Minibinder mutations against a Geomicrobium GCN5-related N-acetyltransferase

Target sequence, possibly one domain of the enzyme: MVIRKAKVEDARGIAHVHVQSWKTTYWGIVPQTYLDELDETTRTEHWVKIITEVNNTKVATNEEGKIVGFVHYGRSERYAADGQVYALYLLESYQRRGIGAQLLEAAKTEFQRQGWHTYAVEALVDNPSMAFYRNNHPVHYLLSSFTIHGKVLREWVMTFNV

Starting binder: NLEELLELMRRFAEYVRAGDEAKVKEVTAEIEAFLDKNENYIAIVGPDEDRDPSDEEFEKLYGKAALEALEKGFKIVYIPLPEN

Folding the sequences together gives this model.
Amino acid sequence: MVIRKAKVEDARGIAHVHVQSWKTTYWGIVPQTYLDELDETTRTEHWVKIITEVNNTKVATNEEGKIVGFVHYGRSERYAADGQVYALYLLESYQRRGIGAQLLEAAKTEFQRQGWHTYAVEALVDNPSMAFYRNNHPVHYLLSSFTIHGKVLREWVMTFNV
Amino acid sequence: NLEELLELMRRFAEYVRAGDEAKVKEVTAEIEAFLDKNENYIAIVGPDEDRDPSDEEFEKLYGKAALEALEKGFKIVYIPLPEN
């Protein structure tokens, strides 16, 4: 398993992980009509722009070079934290192997290089991987809500020390 | 009822400290049910900050998202997170 900085050529693989992970992670939580609208082609175009403009993305690749996970991070724009992990996703079959921790550590290393001391993560309260974040010992929890396709969903916004 | 939310959040912090994921999930559902009936509340759990901060200080502590909710008239509940 290799953790490395994303390249523009990775955008399709990242989009695949992003879309597939949403569909598996949020089955029964996020409205199915929203999940059905997720499109890998549109998401690939989005990731091309993100990587080209500000390359704050790292990928996990298997022995065959397939992208199986990614982390996207940066400065926090909305929360009382220096950094933020905006996305951390793995294909379902690659979960529970320590890859998520490696991806998170890669983002934290970059926060340390920036001289940043704290970071925020948003996670749906019903996220099946919530224990992963709690085991990293957040120092703050903020409960937030939003509406998506007519359903009220709630998130924990967690703040951590780097 | 503010006291009900405070008690739920105290339980949340205790169960998080204890690492009791089953009870954390249970009390989170109770918090959500409370907020469904009392839409003008926001819950914050973190270090004990026994004060009434200015808007600027509040933004530094809890971020812009929390300040925007306060400006919309949401009530903030703050509970210290017990140290591990």

All structures and changes in binding described here were predicted by computation, and none was observed in an experiment.

Design 1. The starting binder received Ile31 to Leu, Ile42 to Leu, Tyr62 to His and Ile79 to Val, and the modelled interaction became much stronger. Three marginal contacts firmed up: Leu31 in helix 2 packed against target Trp156, Leu42 in strand 1 against target Leu142, and His62 in helix 3 hydrogen-bonded to target His140. Position 79 stayed out of contact. Better-fitting side chains plausibly outweighed the packing lost at binder Val45 and Pro47, though no mutation could be credited individually. This design became the reference, the best so far and the basis for further mutations.

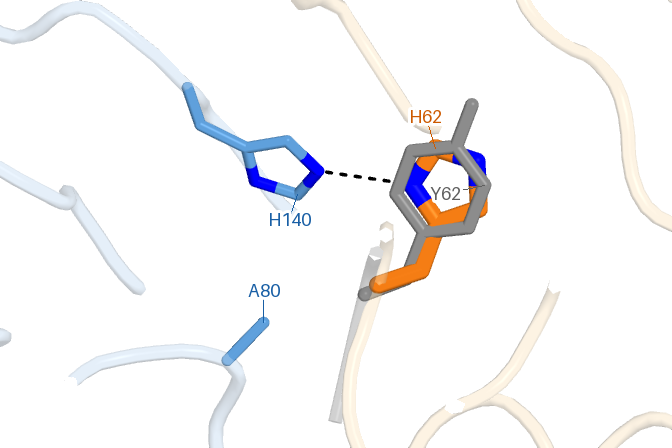
Tyr62 to His near target Ala80 and His140, with the old side chain gray, the new one orange and target residues blue. In every panel, a dashed line is a polar contact in that particular model; some don't hold up in repeat predictions, and the text doesn't count them.

Design 2. Glu32 to Arg, Leu42 to Gln and Ala43 to Tyr greatly weakened the modelled interaction. The binder could no longer be placed reliably. Glu32 in helix 2 had lain against target Val125 and Arg154, and arginine may have repelled the latter. In strand 1, polar glutamine replaced a hydrophobic partner of target Leu142, while tyrosine may have crowded the backbone pairing with target Leu143.

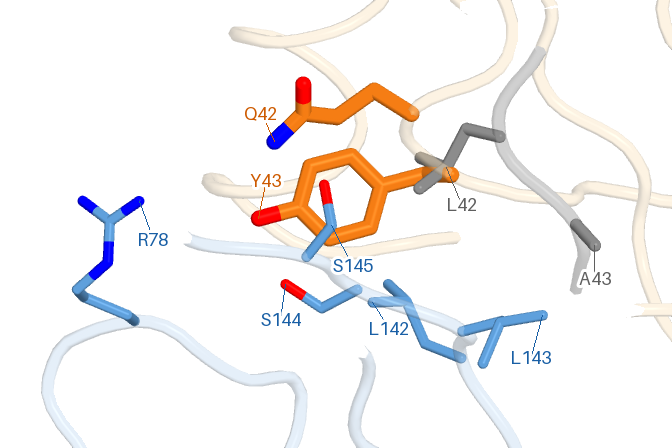
Ala43 to Tyr and Leu42 to Gln, overlaid on the earlier pose, with target Arg78, Leu142, Leu143, Ser144 and Ser145.

Design 3. With Leu35 to Gln, Ile44 to Lys, Leu61 to Ser and Ala65 to Pro, the modelled interaction was far weaker. No dependable pose emerged. Leu35 had covered target Leu143 and Arg154, and Ile44 target His140 and Leu142, so polar replacements probably sacrificed hydrophobic packing. Proline, lacking an amide hydrogen, could also have disturbed helix 4 where Ala65 had bonded to the backbone of target Arg78.

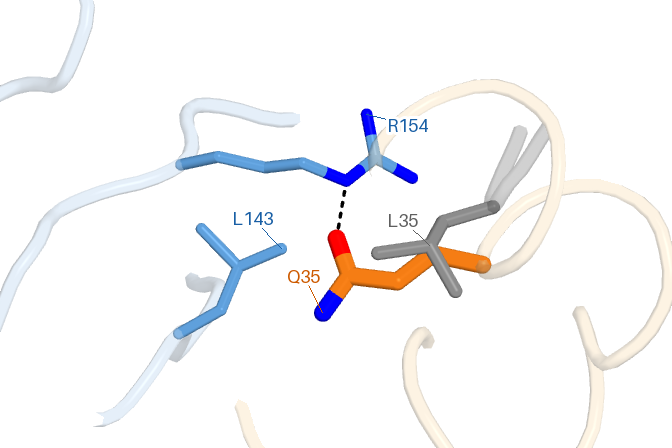
Leu35 to Gln beside target Leu143 and Arg154.

Design 4. Leu61 to Met left the modelled interaction essentially unchanged. Both hydrophobic side chains only grazed target Ala80 and His140 from helix 3, suggesting little to gain from this exchange. The reference was kept.

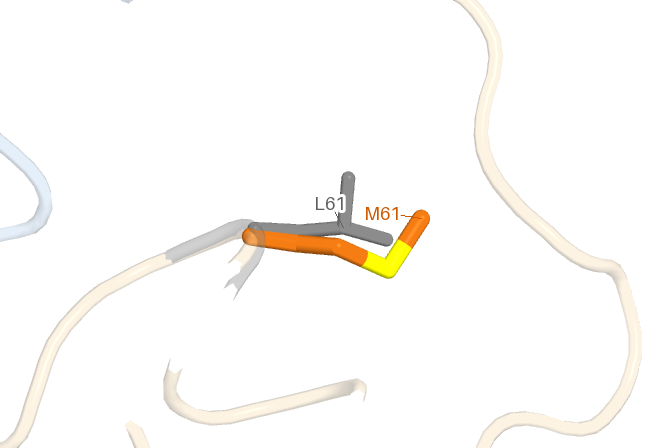
Leu61 to Met, with no target residue near enough to be drawn.

Design 5. A much weaker modelled interaction followed Phe12 to Ser, Glu32 to Leu and Ile44 to Ala. The binder's placement became uncertain. Phe12 in helix 1 had rested against target Tyr141 and Trp156, and shrinking both it and Ile44 probably left gaps. Leu32 removed a negative charge near target Asp126, but any benefit was hidden in the combination.

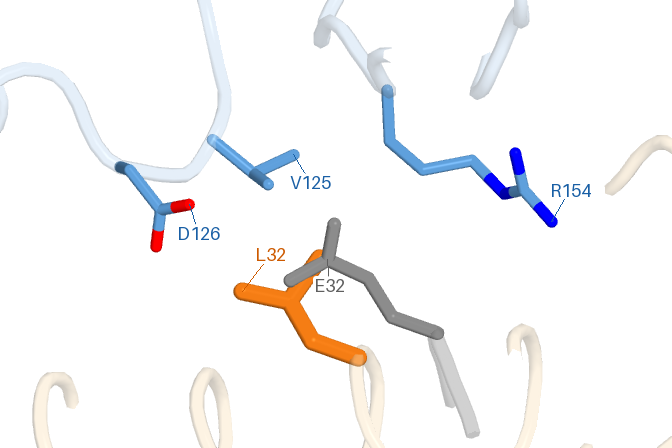
Leu at binder position 32 in place of Glu, with target Val125, Asp126 and Arg154.

Design 6. Leu35 to Arg alone made the modelled interaction far weaker. No convincing complex formed in the prediction. From helix 2, leucine had packed against target Leu143 and Arg154. The position therefore appeared to need a nonpolar side chain, consistent with design 3, and arginine may have added repulsion from Arg154.

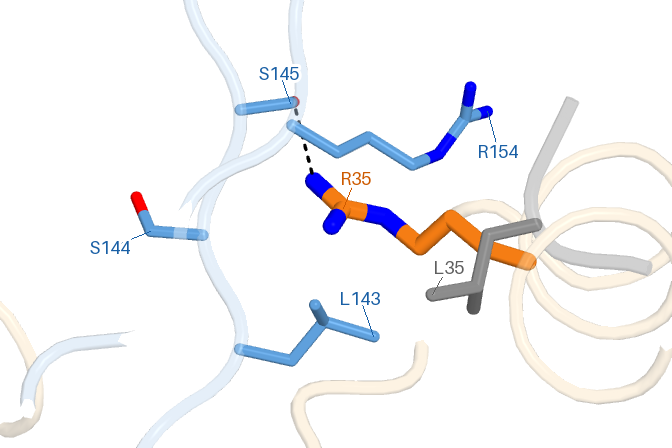
Leu35 to Arg among target Leu143, Ser144, Ser145 and Arg154.

Design 7. Phe12 to Pro, Val16 to Leu, Thr28 to Val and Ala66 to Ser sharply weakened the modelled interaction. The pose was left unresolved. Binder positions 12, 16 and 28 had together covered target Tyr141 and Trp156, whereas Ala66 had only brushed target Leu142. Proline was a likely culprit, since it removed an aromatic ring and could distort helix 1.

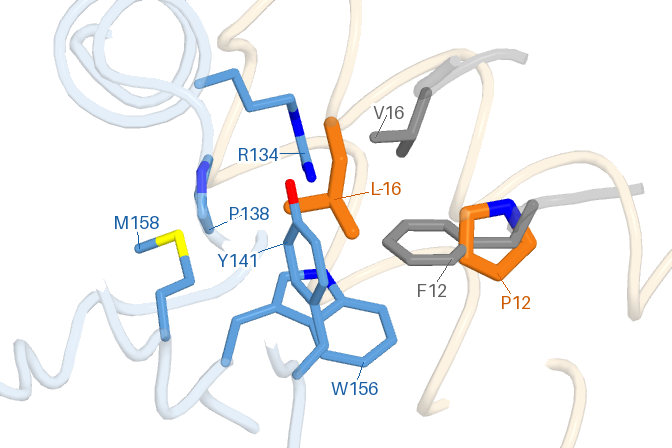
Val16 to Leu and Phe12 to Pro, overlaid on the earlier pose, with target Arg134, Pro138, Tyr141, Trp156 and Met158.

Design 8. After Val45 to Ile, the modelled interaction was about as strong as before. This strand 1 residue kept its backbone hydrogen bond to target Tyr141 and now also packed against it. Other gains, including binder Ala43 against target Leu143, were apparently offset as binder Val16 left Tyr141 and Thr28 left target Trp156. Valine was retained.

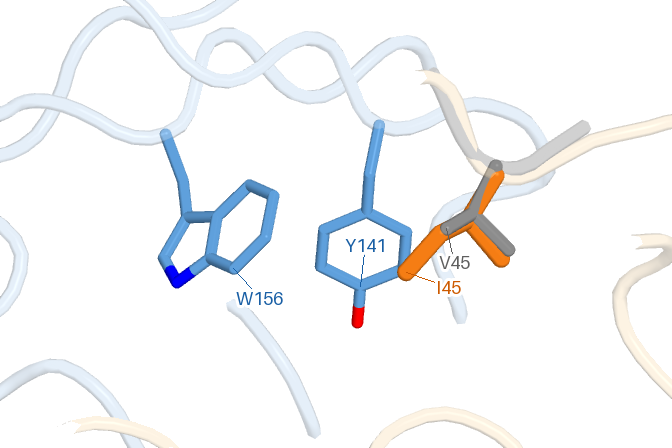
Val45 to Ile beside target Tyr141 and Trp156.

Design 9. The modelled interaction became much weaker with Phe12 to Ile, Leu61 to Thr and Leu81 to Ala. No trustworthy pose remained. Phe12 and the loop residue Leu81 had both touched target Tyr141, with Leu81 also reaching target Val139. Smaller side chains probably left this patch poorly covered, despite remaining hydrophobic.

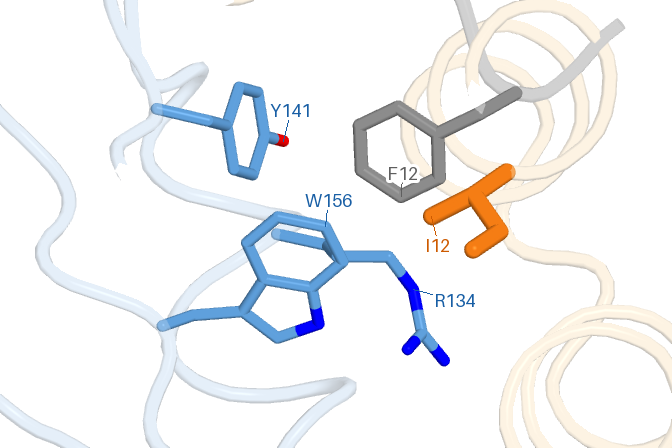
Phe12 to Ile near target Arg134, Tyr141 and Trp156.

Design 10. Ile44 to Leu, Val45 to Ile, Leu61 to Val and Glu68 to Gln gave a far weaker modelled interaction. Leu44 kept target Leu142 but lost His140, Ile45 reached target Trp156, and Val61 remained peripheral. In helix 4, neutral Gln68 gave up the salt bridge to target Arg78. Since Ile45 alone had been tolerated, the lost packing and charge pairing were likelier causes.

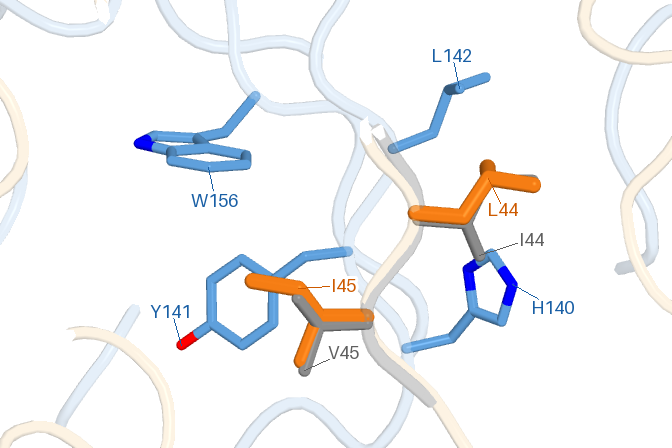
Ile44 to Leu and Val45 to Ile, with target His140, Tyr141, Leu142 and Trp156.

Design 11. Combining Leu42 to Ile, Val45 to Phe and Leu61 to Thr left the modelled interaction much weaker. Phe45 packed against target Tyr141 and Trp156, but binder Val16 lost Tyr141, and Ile42 scarcely reached target Leu142. Thr61 stayed marginal. The large ring may have displaced useful packing, and a new hydrogen bond from binder Asn84 to target His137 did not compensate.

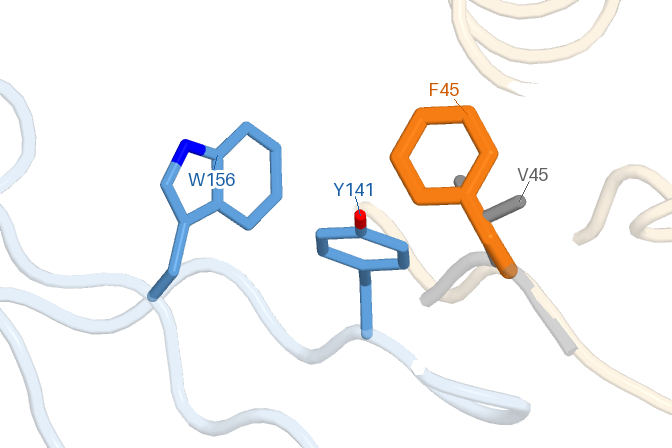
Val45 to Phe beside target Tyr141 and Trp156.

Design 12. Asn40 to Gly strengthened the modelled interaction. Neither loop residue made lasting contact with the target, and binder Ala65 lost its packing against target Arg78, so the contacts did not explain the gain. Glycine may have eased the turn into strand 1. This design became the reference.

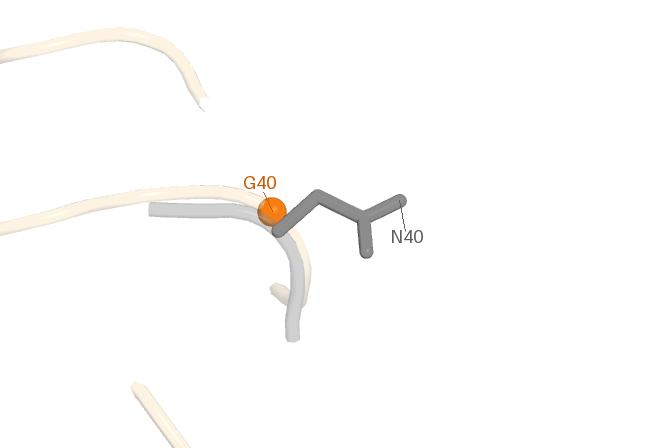
Asn40 to Gly, with no target residue within drawing range.

Design 13. With Val24 to Ala, Arg51 to Glu and Tyr78 to Phe, the modelled interaction grew stronger. Ala24 in helix 2 largely withdrew from target Arg134, while binder positions 51 and 78 stayed off the interface. Binder Thr28 gained a hydrogen bond to target Trp156, and Leu81 packed against target Tyr141. The smaller Ala24 may have let the helix settle, but its effect was not isolated. All three mutations entered the reference.

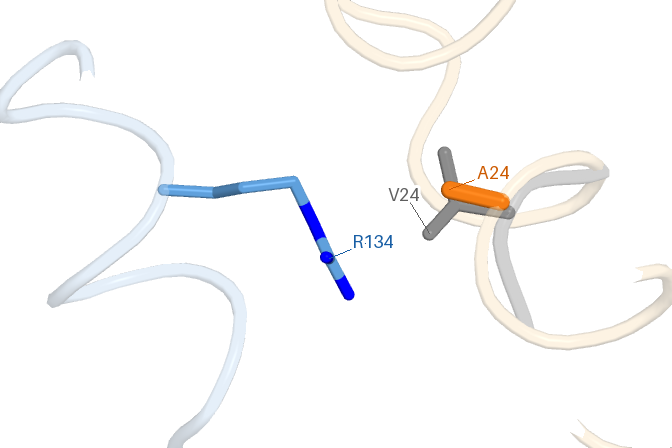
Val24 to Ala beside target Arg134.

Design 14. Glu21 to Asp, Leu35 to Arg, Leu61 to Gly and Lys64 to Glu made the modelled interaction far weaker. The binder lacked a reliable position. Arg35 had already been damaging alone, so the others could not be judged. Shortening Glu21 in helix 2 risked its salt bridge to target Arg134, and Lys64 had lain against target Arg78.

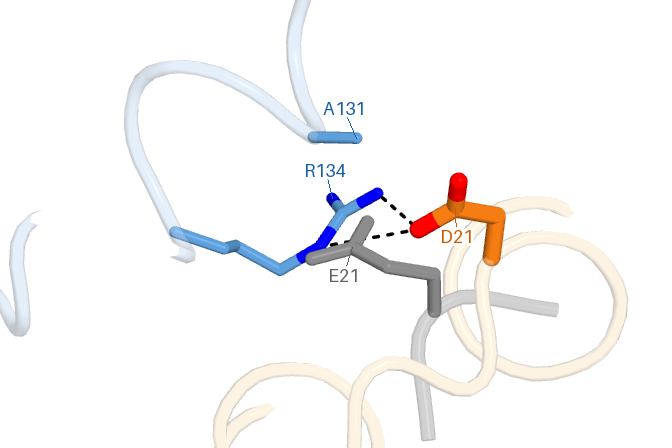
Glu21 to Asp near target Ala131 and Arg134.

Design 15. The modelled interaction weakened greatly on introducing Ala43 to Val, Gly46 to Asn and Ala65 to Phe. No pose could be trusted. These small residues had approached the target closely, Ala43 bonding to the backbone of Leu143, Gly46 skirting Val139 and His140, and Ala65 meeting Arg78 and Tyr79. Added bulk probably obstructed that approach.

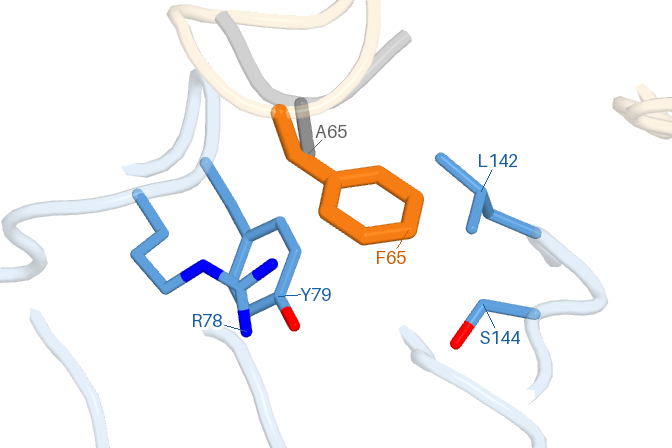
Ala65 to Phe among target Arg78, Tyr79, Leu142 and Ser144.

Design 16. Val45 to Asn, Lys60 to Met and Gly63 to Asp produced a much weaker modelled interaction. The arrangement of the complex became doubtful. Asparagine, polar and less suited to strands, may have undermined pairing with target Tyr141. Lys60 and Gly63 had only skimmed the target loop around Ala80, although losing glycine could have strained the turn before helix 4.

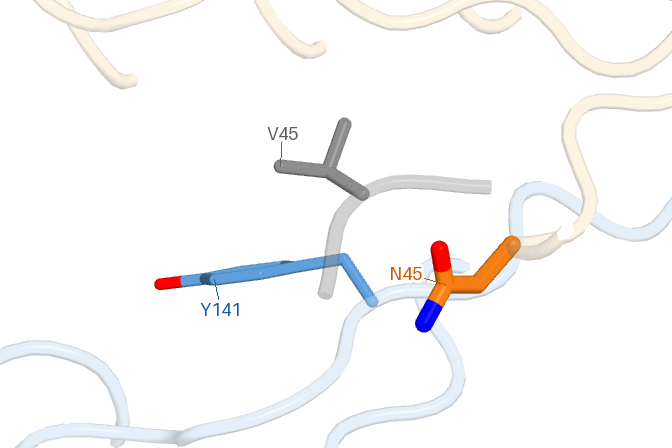
Val45 to Asn, overlaid on the earlier pose, beside target Tyr141.

Design 13 was the best overall, with a confidently modelled interaction much stronger than that of the starting binder. It carried the mutations of designs 1, 12 and 13.

Final binder: NLEELLELMRRFAEYVRAGDEAKAKEVTAELEAFLDKNEGYLAIVGPDEDEDPSDEEFEKLHGKAALEALEKGFKIVFVPLPEN

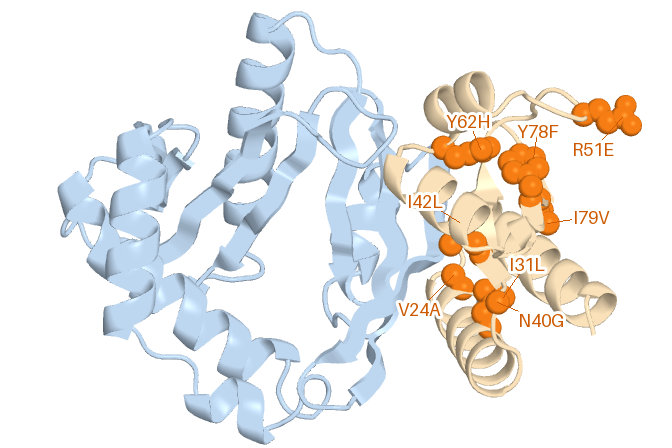
The whole final complex, with the target pale blue, the binder pale orange and side chains that differ from the start as orange spheres.

The predictions favored a binder that paired its Ala43 and Val45 backbone with target Leu143 and Tyr141, then surrounded that strand with hydrophobic side chains. Binder Phe12, Val16, Leu31 and Leu81 covered target Tyr141 and Trp156, Leu42 and Ile44 covered Leu142, and Leu35 covered Leu143 and Arg154. Around this core, the favored design offered acidic Glu21, Asp36 and Glu68 to target Arg134, Arg154 and Arg78, and hydrogen bonds from Thr28 and His62 to target Trp156 and His140. Glycine was preferred to asparagine in the binder loop at position 40.

The clearest change to avoid was arginine at binder position 35. On evidence from combined mutations only, the predictions also disfavored replacing Phe12, putting polar side chains at 42, 44 or 45, enlarging Ala43 or Ala65, and neutralizing Glu68.